User: The target is a terminase-like family protein: MHSTPTNLMTTASLPVDRPFFSYQHEWNSGARSRNRVLTKMRQAGADFFFAYEALNDALHTGRNQIFLGCSPAAALTVKNYMSAFLEQAAAWTHPGKIKSGKAHLELPNGAVIYFIGPESLAAALHGNVYVSEYAWADSPKNMIALAKGLSMHARYHATYYTTPSPSPEAWQEYKKLIARNSTTSMIFTAEDAATSGATLFDDEWLNTMKSELSAADWRMLFMCEWPQADKEQVA

The starting binder is a nanobody: QLQLVESGGGLVQAGGSLRLSCTASGSVSAMGWFRQGPGKEREFVAYIFVIFGTPYYADSVKGRFTISRDNAKNTLYLQMNSLKSEDTAVYYCAMQTYTNPSSMVWGKGTRVTVSS

Structure prediction before any mutation:
């Protein structure tokens, strides 16, 4: 799988005060739910936003944060976002020493941010959990089950975010997730991005991406339509 | 070019209140306040990352000062209550941008004097 353009991940291409972050503003202003489900278009900036959100919570509360399902490349990207945020914060408060390991960051207040895969034997870990792209995992069910265990204590939250996939299992797990008590869900499509006024999602860019994809792939990856939902509707 | 316009400083009696404001032109990632008292080093007071809205405070002002932002006006406020003589300082608004996060843009400062 080819990654999205990496220049969208640099600080120069990172969020401005434009609606590029409209779902993120809405996300921050809403009532807090224990479980949050984000279904999003490709390239919606979710890893960047959740890196900052998780780090902000860890610094304020001391809670551990667990990024589940990150590839090694995605984990490095999230760590780089967090390092940049910490350097910005240091200009204000001069945080203490940060210890960086291969799969974690240790903050001066004792909070730890972990990066683990779905096959992890990390049964002793606990914290807020961010489940990345669960619809594209080998077993969405197992990944979500692990996330529930890691965030079991009532003071923790779990955030599940993905672009839809053709997997029948992912569709069934998505339906279960949004039906859970204490769950908030949001859908962020290319249409939502286009109406947000963000410069990165102008009509030219969207038309180019649309012309390079089949109608089915455009609907799935950018309009957040689950292929399995279409099958159920026809059947 | 980013510009900061501060206001609200003045003379106030101990126990009183004062509200500072700072208006930014342009796009900002974080805004906040520092202060420099007589014969002291500049010290952090409070800041906010714009996207998160969660404020950070120095221990010396927690519970007495409140930082807030009006997004429509791109204006940062510092509500200072239960003022003490130790709060006497020049208060500086500061900001960072997403494109140059290692650099601060500073206001000219506004003087706050708390009389005993």
């Amino acid at each position: 799988m080819h990654s999205t353009p990496t220049n969208l991940m640099t600080t120069a291409s990172l969020p401005v005060d434009r609606p590029f972050f409209s779902y993120q503003h809405e996300w921050n202003s809403g009532a807090r739910s224990r479980n949050r489900v984000l279904t999003k278009m490709r390239q919606a900036g979710a890893d960047f936003f959740f890196a900052y959100e998780a780090l902000n919570d860890a610094l304020h509360t001391g809670r551990n944060q667990i990024f589940l399902g990150c590839s090694p490349a995605a984990a490095l990207t999230v760590k780089n976002y967090m390092s940049a945020f910490l350097e910005q914060a240091a200009a204000w408060t001069h945080p203490g020493k940060i210890k960086s390991g291969k799969a974690h960051l240790e903050l001066p207040n004792g909070a730890v941010i972990y990066f683990i895969g779905p096959e992890s034997l990390a049964a002793a870990l606990h914290g807020n959990v961010y489940v990345s792209e669960y619809a594209w995992a080998d077993s969405p069910k197992n990944m979500i089950a692990l996330a529930k265990g890691l965030s079991m204590h009532a003071r923790y939250h779990a955030t599940y975010y993905t672009t839809p996939s053709p997997s029948p299992e992912a569709w069934q797990e998505y339906k279960k997730l949004i039906a859970r008590n204490s769950t908030t869900s949001m859908i962020f499509t290319a249409e939502d991005a286009a109406t947000s006024g963000a410069t990165l999602f102008d009509d030219e860019w969207l038309n180019t991406m649309k012309s390079e994809l089949s109608a089915a792939d455009w609907r799935m990856l950018f309009m957040c339509e689950w292929p399995q939902a279409d099958k159920e509707q026809v059947a | 070019q980013l510009q900061l316009v501060e206001s609200g400083g003045g003379l106030v009696q101990a126990g009183g209140s004062l509200r500072l404001s700072c208006t930014a032109s342009g796009s900002v990632s974080a805004m906040g306040w520092f202060r420099q008292g007589p014969g002291k080093e500049r010290e952090f007071v409070a800041y906010i990352f714009v996207i998160f809205g969660t404020p950070y405070y120095a221990d010396s002002v927690k519970g007495r000062f409140t930082i807030s932002r009006d997004n429509a006006k791109n204006t940062l406020y510092l509500q200072m209550n239960s003022l003490k003589s130790e709060d006497t300082a020049v208060y500086y608004c500061a900001m960072q941008t997403y494109t140059n996060p290692s650099s601060m843009v500073w206001g000219k400062g506004t003087r706050v004097t708390v009389s005993s």

Where does it sit?

Reply: It lies against several target helices and a nearby loop. Binder A30, F34, F44, Y47, A94, Q96 and M104 surround target W92. Binder I51 and F52 meet the patch around target F49, while binder T54 and Y56 reach target H60. Numbering is sequential along each chain, with no antibody scheme. All structures here are predicted, and every verdict on binding is computed from them rather than measured.

User: What does G26->K + T54->Y + Y56->E do to the binder?

Reply: Binder G26 has no consistent partner, T54 and Y56 rest on target H60, and Y56 hydrogen-bonds to target N56. The result is a predicted loss, so the start remains the parent sequence. No reliable pose emerges. Losing the tyrosine's contacts may contribute, but the three changes cannot be separated.

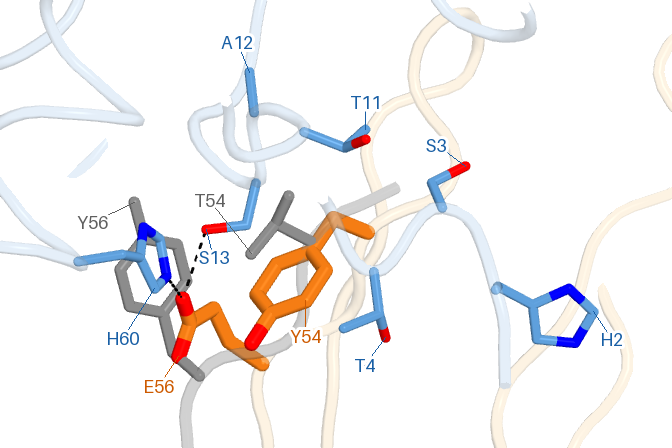
Binder T54->Y + Y56->E is shown with old side chains in gray, new ones in orange, and target residues including T11, A12 and H60 in blue. In every panel, a dashed line is a polar contact in that particular model; a bond that most other predictions lack is treated as absent in the text.

User: And F52->T + Y56->V + T99->V?

Reply: Binder F52 lies against target F49, Y52, E53 and N56. Binder Y56 engages target N56 and H60, while T99 makes no lasting contact. The modelled interaction gets much weaker, and the binder's placement is uncertain. Two small side chains probably cannot cover the surface that the rings do.

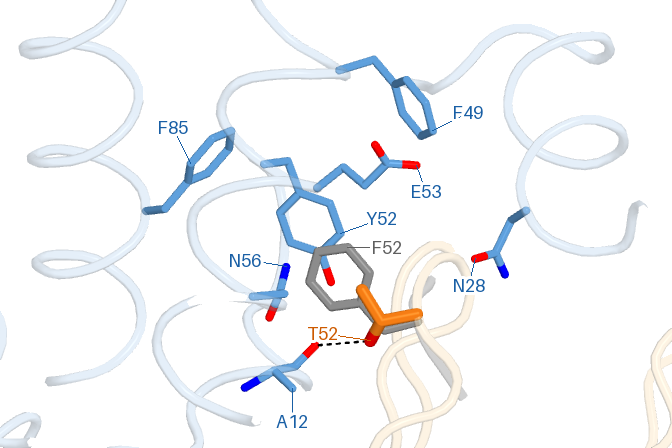
Binder F52->T is shown with target F49, Y52, E53 and N56.

User: What about A94->M alone?

Reply: The methyl group of binder A94 touches target W92. This design underperforms badly in silico and has no dependable pose. Methionine likely takes up room that the tryptophan needs.

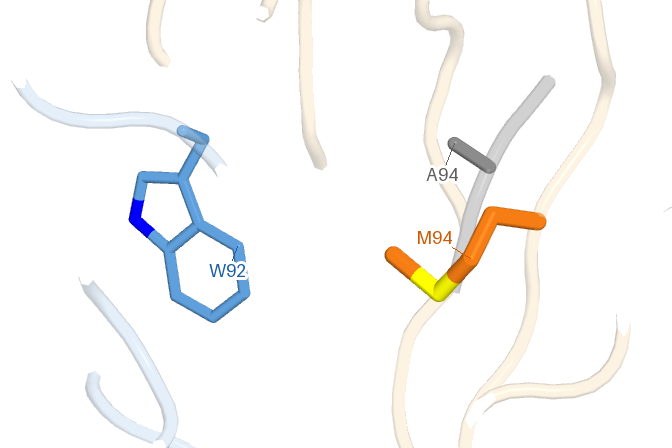
Binder A94->M appears beside target W92.

User: How does G32->P + F52->W + Y98->R fare?

Reply: Binder G32 grazes target W92, binder F52 covers the patch around target Y52, and binder Y98 touches target V16. The predicted loss is large, with no trustworthy pose. Proline could strain the backbone or tryptophan crowd the patch, but no single change can be blamed.

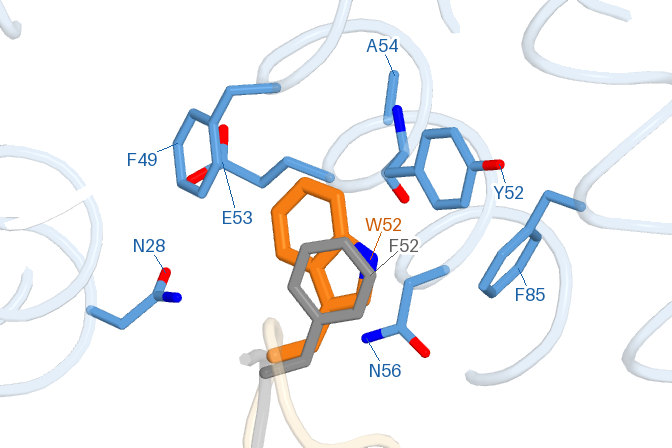
Binder F52->W is laid onto the parent sequence's pose, near target F49, Y52, E53 and N56.

User: What happens with F49->L + Q96->N + M104->L?

Reply: Binder F49 touches target Q88 and A89. Binder Q96 contacts target Q88 and W92, hydrogen-bonding to the former's backbone and to the latter, and binder M104 meets target A91 and W92. This is a predicted gain, and the design becomes the parent sequence.

Binder L49 now meets target Y52, N96 hydrogen-bonds to target Q88 while staying against W92, and L104 keeps the methionine's partners. Binder T54 also settles against target N56. The more compact side chains may fit the helices more closely, though the credit belongs to the set.

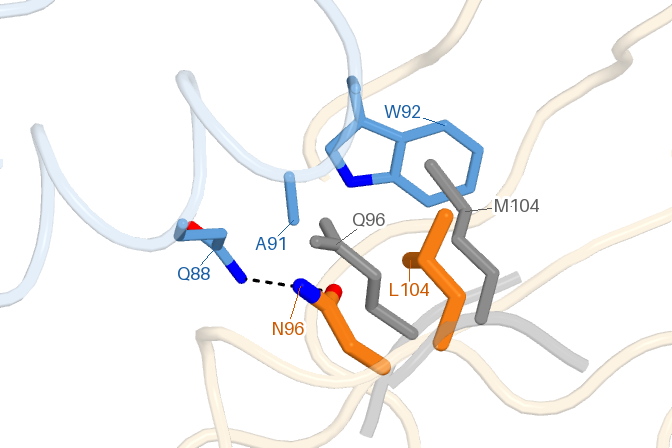
Binder Q96->N + M104->L is shown with target Q88, A91 and W92.

User: What about T54->H?

Reply: Binder T54 hydrogen-bonds to target N56 and nestles against both N56 and H60. The modelled interaction weakens sharply, leaving no reliable placement. An imidazole ring may be too bulky for a spot that accommodates threonine's short, hydroxyl-bearing side chain.

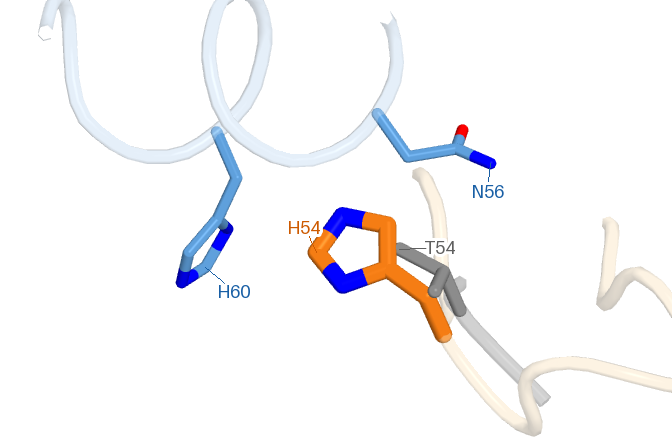
Binder T54->H appears with target N56 and H60.

User: And S27->I + A30->W + P101->N?

Reply: In the parent sequence, these residues touch target V16, W92 and Q88, respectively. The design falls far behind in silico, and its pose is unresolved. A tryptophan at binder position 30 could crowd target W92, although the other changes may also matter.

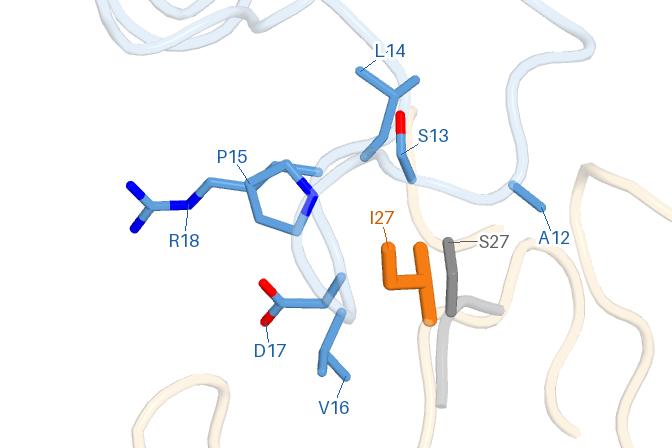
Binder S27->I is laid onto the parent sequence's pose, beside target P15, V16 and D17.

User: What does S29->Y + A94->K do?

Reply: Binder S29 hydrogen-bonds to target Q88, and binder A94 sits against target W92. A large predicted loss follows, without a dependable pose. Lysine, like methionine, may be too long for position 94, but removing the serine's hydrogen bond could also hurt.

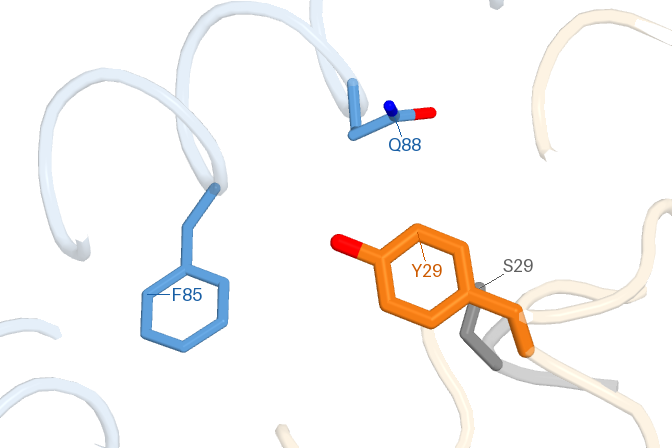
Binder S29->Y is shown with target F85 and Q88.

User: How about P55->T?

Reply: Binder P55 only brushes target H60. The modelled interaction gets far weaker, and no clear pose remains. So slight a contact does not explain this. Proline's rigidity may help position its binder neighbours, T54 and Y56.

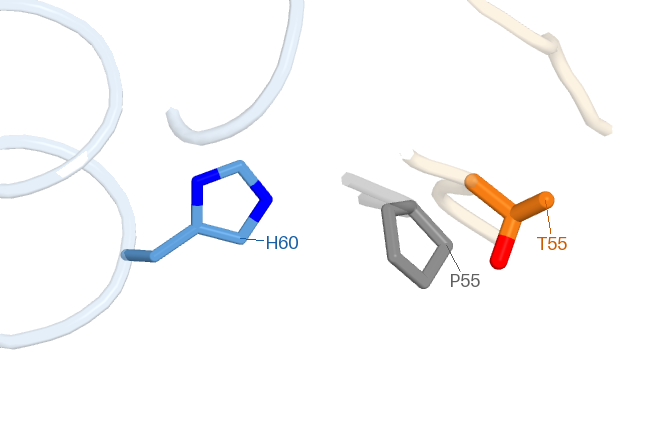
Binder P55->T appears near target H60.

User: What comes of Y47->F + P101->I?

Reply: Binder Y47 leans on target W92, and binder P101 on target Q88. The design outperforms the parent sequence in silico and takes its place. F47 touches target A89 and W92, while I101 spans target A84 and Q88. Binder L49 picks up target F85, though T54 stops packing against target N56. Isoleucine's greater nonpolar reach may help, but this comparison alone cannot separate the changes.

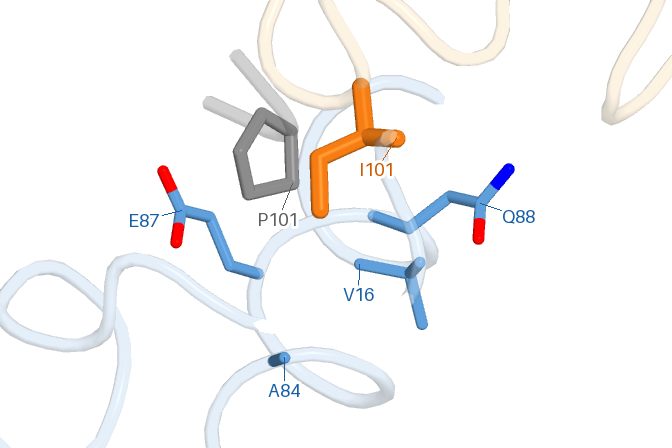
Binder P101->I is shown with target A84, E87 and Q88.

User: And Y98->P + I101->L?

Reply: Binder Y98 now lies along target D17, R18 and P19, with I101 against target A84 and Q88. The predicted loss is large. The binder shifts, P98 has no stable partner, and L101 keeps only target Q88. Binder L49 loses target F85, and I51 loses both target H25 and its backbone hydrogen bond to target N28. Removing the ring may release the target loop, and leucine's different branching may fit the helix less well.

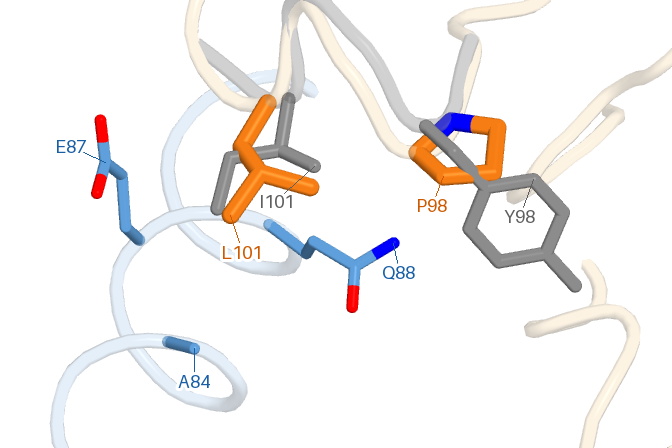
Binder Y98->P + I101->L is shown with target A84, E87 and Q88, with the earlier binder laid onto the variant's pose.

User: What does F47->I do?

Reply: Binder F47 contacts target A89 and W92. This design underperforms by a wide margin in silico and cannot be placed reliably. Hydrophobicity alone seems insufficient here, since a flat ring probably suits the tryptophan better than a branched chain does.

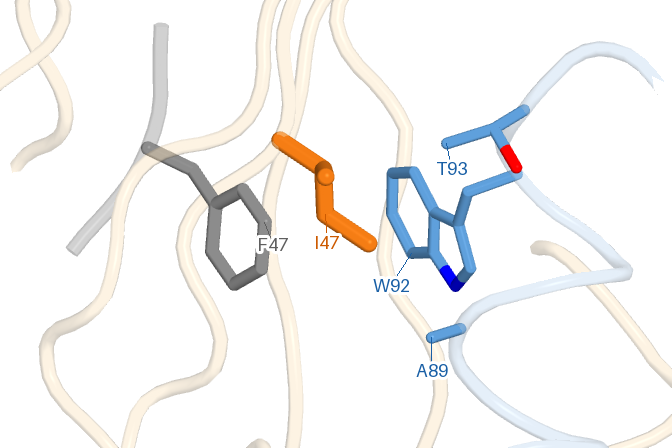
Binder F47->I appears with target A89, W92 and T93.

User: How does L49->M fare?

Reply: In the parent sequence, L49 touches target F85 and Q88. The modelled interaction becomes much weaker. M49 meets target Y52 and Q88 in a shifted pose, where binder I51 loses its backbone hydrogen bond to target N28 and binder F52 loses target F49 and E53. The longer, flexible chain may displace the neighbouring binder loop.

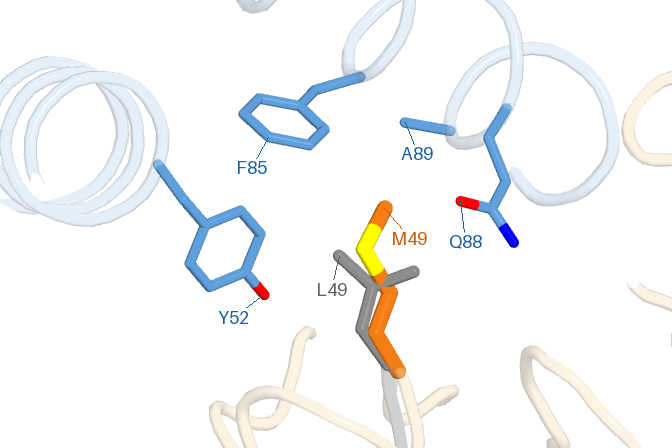
Binder L49->M is shown with target Y52, F85 and Q88, with the earlier binder laid onto the variant's pose.

User: What about Y56->S?

Reply: Binder Y56 hydrogen-bonds to target N56 and rests against target H60. The change brings a large predicted loss. S56 holds no steady contact, and the binder moves. Its T54 gains a hydrogen bond to target Y52, but L49 leaves target F85, and I51 loses target H25 and its bond to target N28. Serine keeps a hydroxyl but apparently lacks the reach and packing surface that the ring supplies.

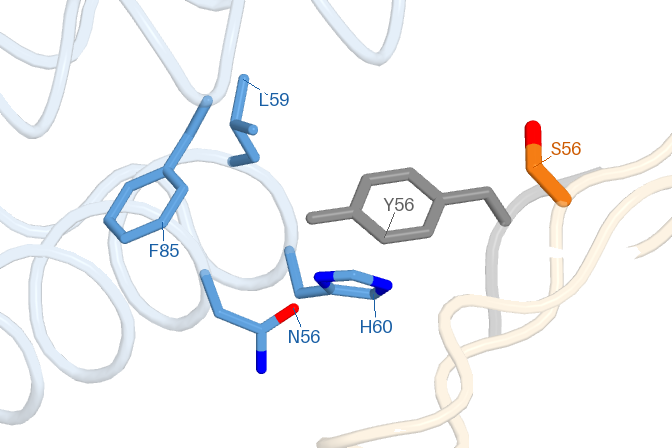
Binder Y56->S appears with target N56, L59 and H60.

User: And F47->Y?

Reply: Binder F47 sits against target A89 and W92. The modelled interaction gets stronger, making this design the parent sequence. Y47 touches target W92 and T93. Binder L49 and T54 gain packing against target N56, and I51 against target Y52, while binder L49 loses target F85 and binder S102 loses target E87. The hydroxyl may adjust how the ring sits, though no hydrogen bond to the target explains the gain.

With tyrosine restored, only P101->I separates this design from the F49->L + Q96->N + M104->L design, so that isoleucine gives a predicted gain of its own.

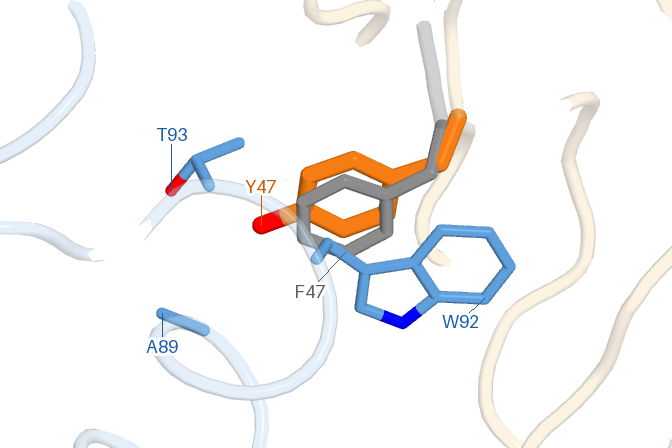
Binder F47->Y is shown with target A89, W92 and T93.

User: What happens with Y47->L + T54->V + Y56->Q?

Reply: Binder Y47 contacts target W92 and T93, while binder T54 and Y56 each hydrogen-bond to target N56 and touch H60. In silico the design does far worse, with no credible pose. It removes two rings and threonine's hydroxyl, and any of these losses could contribute.

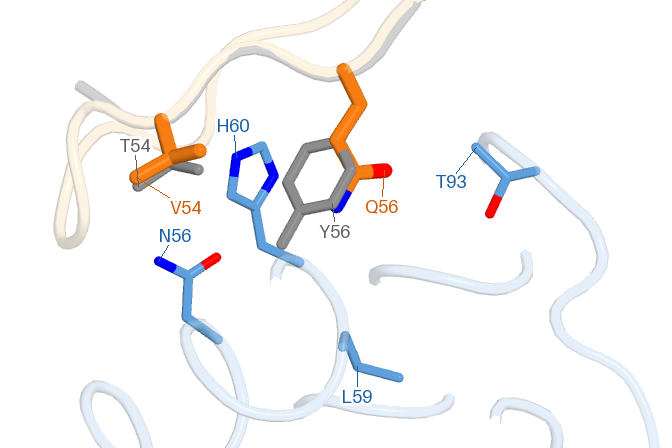
Binder T54->V + Y56->Q is laid onto the parent sequence's pose, near target N56, L59 and H60.

User: How about G32->I + N96->T + I101->Q?

Reply: Binder G32 skims target W92, N96 hydrogen-bonds to target Q88 and W92, and I101 covers target A84, F85 and Q88. The predicted loss is large and the pose uncertain. Crowding near the tryptophan, lost hydrogen bonds and a more polar residue at binder position 101 are all plausible causes.

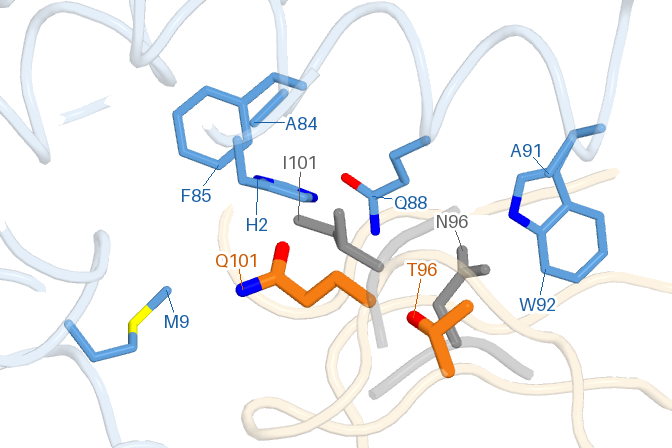
Binder N96->T + I101->Q is laid onto the parent sequence's pose, near target A84, F85, Q88 and W92.

User: Which design ranks highest overall?

Reply: The one carrying F49->L + Q96->N + P101->I + M104->L, which far outperforms the start in silico: QLQLVESGGGLVQAGGSLRLSCTASGSVSAMGWFRQGPGKEREFVAYILVIFGTPYYADSVKGRFTISRDNAKNTLYLQMNSLKSEDTAVYYCAMNTYTNISSLVWGKGTRVTVSS

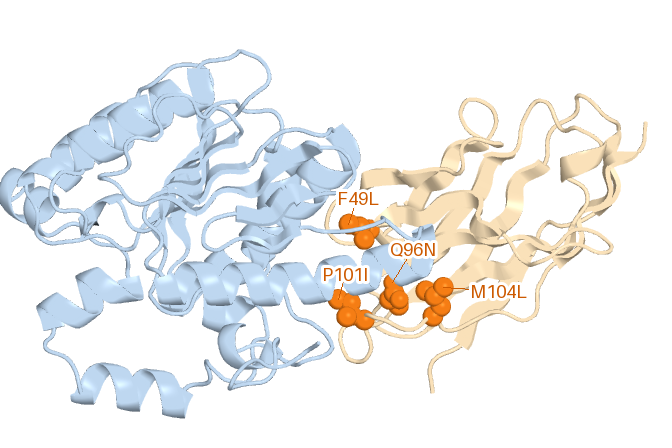
The whole final complex shows the target in pale blue and the binder in pale orange, with side chains that differ from the start as orange spheres.

User: What does this target want from a binder?

Reply: The predictions favor a pocket around target W92, lined by binder F34, F44, Y47 and L104, with small A30, G32 and A94 leaving room. At binder position 47, tyrosine ranks above phenylalanine, and phenylalanine far above isoleucine. Along the same target helix, binder S29 and N96 hydrogen-bond to Q88, and binder I101 supplies branched nonpolar packing. N96 and L104 are supported only as a group with L49.

They also favor binder I51 and F52 against target F49 and Y52, with leucine over methionine at binder position 49. Target N56 and H60 are best served by binder T54 and Y56, which combine hydrogen bonding with packing, and by proline between them. Binder Y98 covers target P19 and F20, although its role is never isolated.

The clearest things to avoid in the binder, by these predictions, are extra bulk at 94 or 54, removing the ring at 47 or 56, and trading P55 for threonine. Enlarging 30 or 32 and replacing F52 also look unfavorable, but that evidence comes only from combined changes.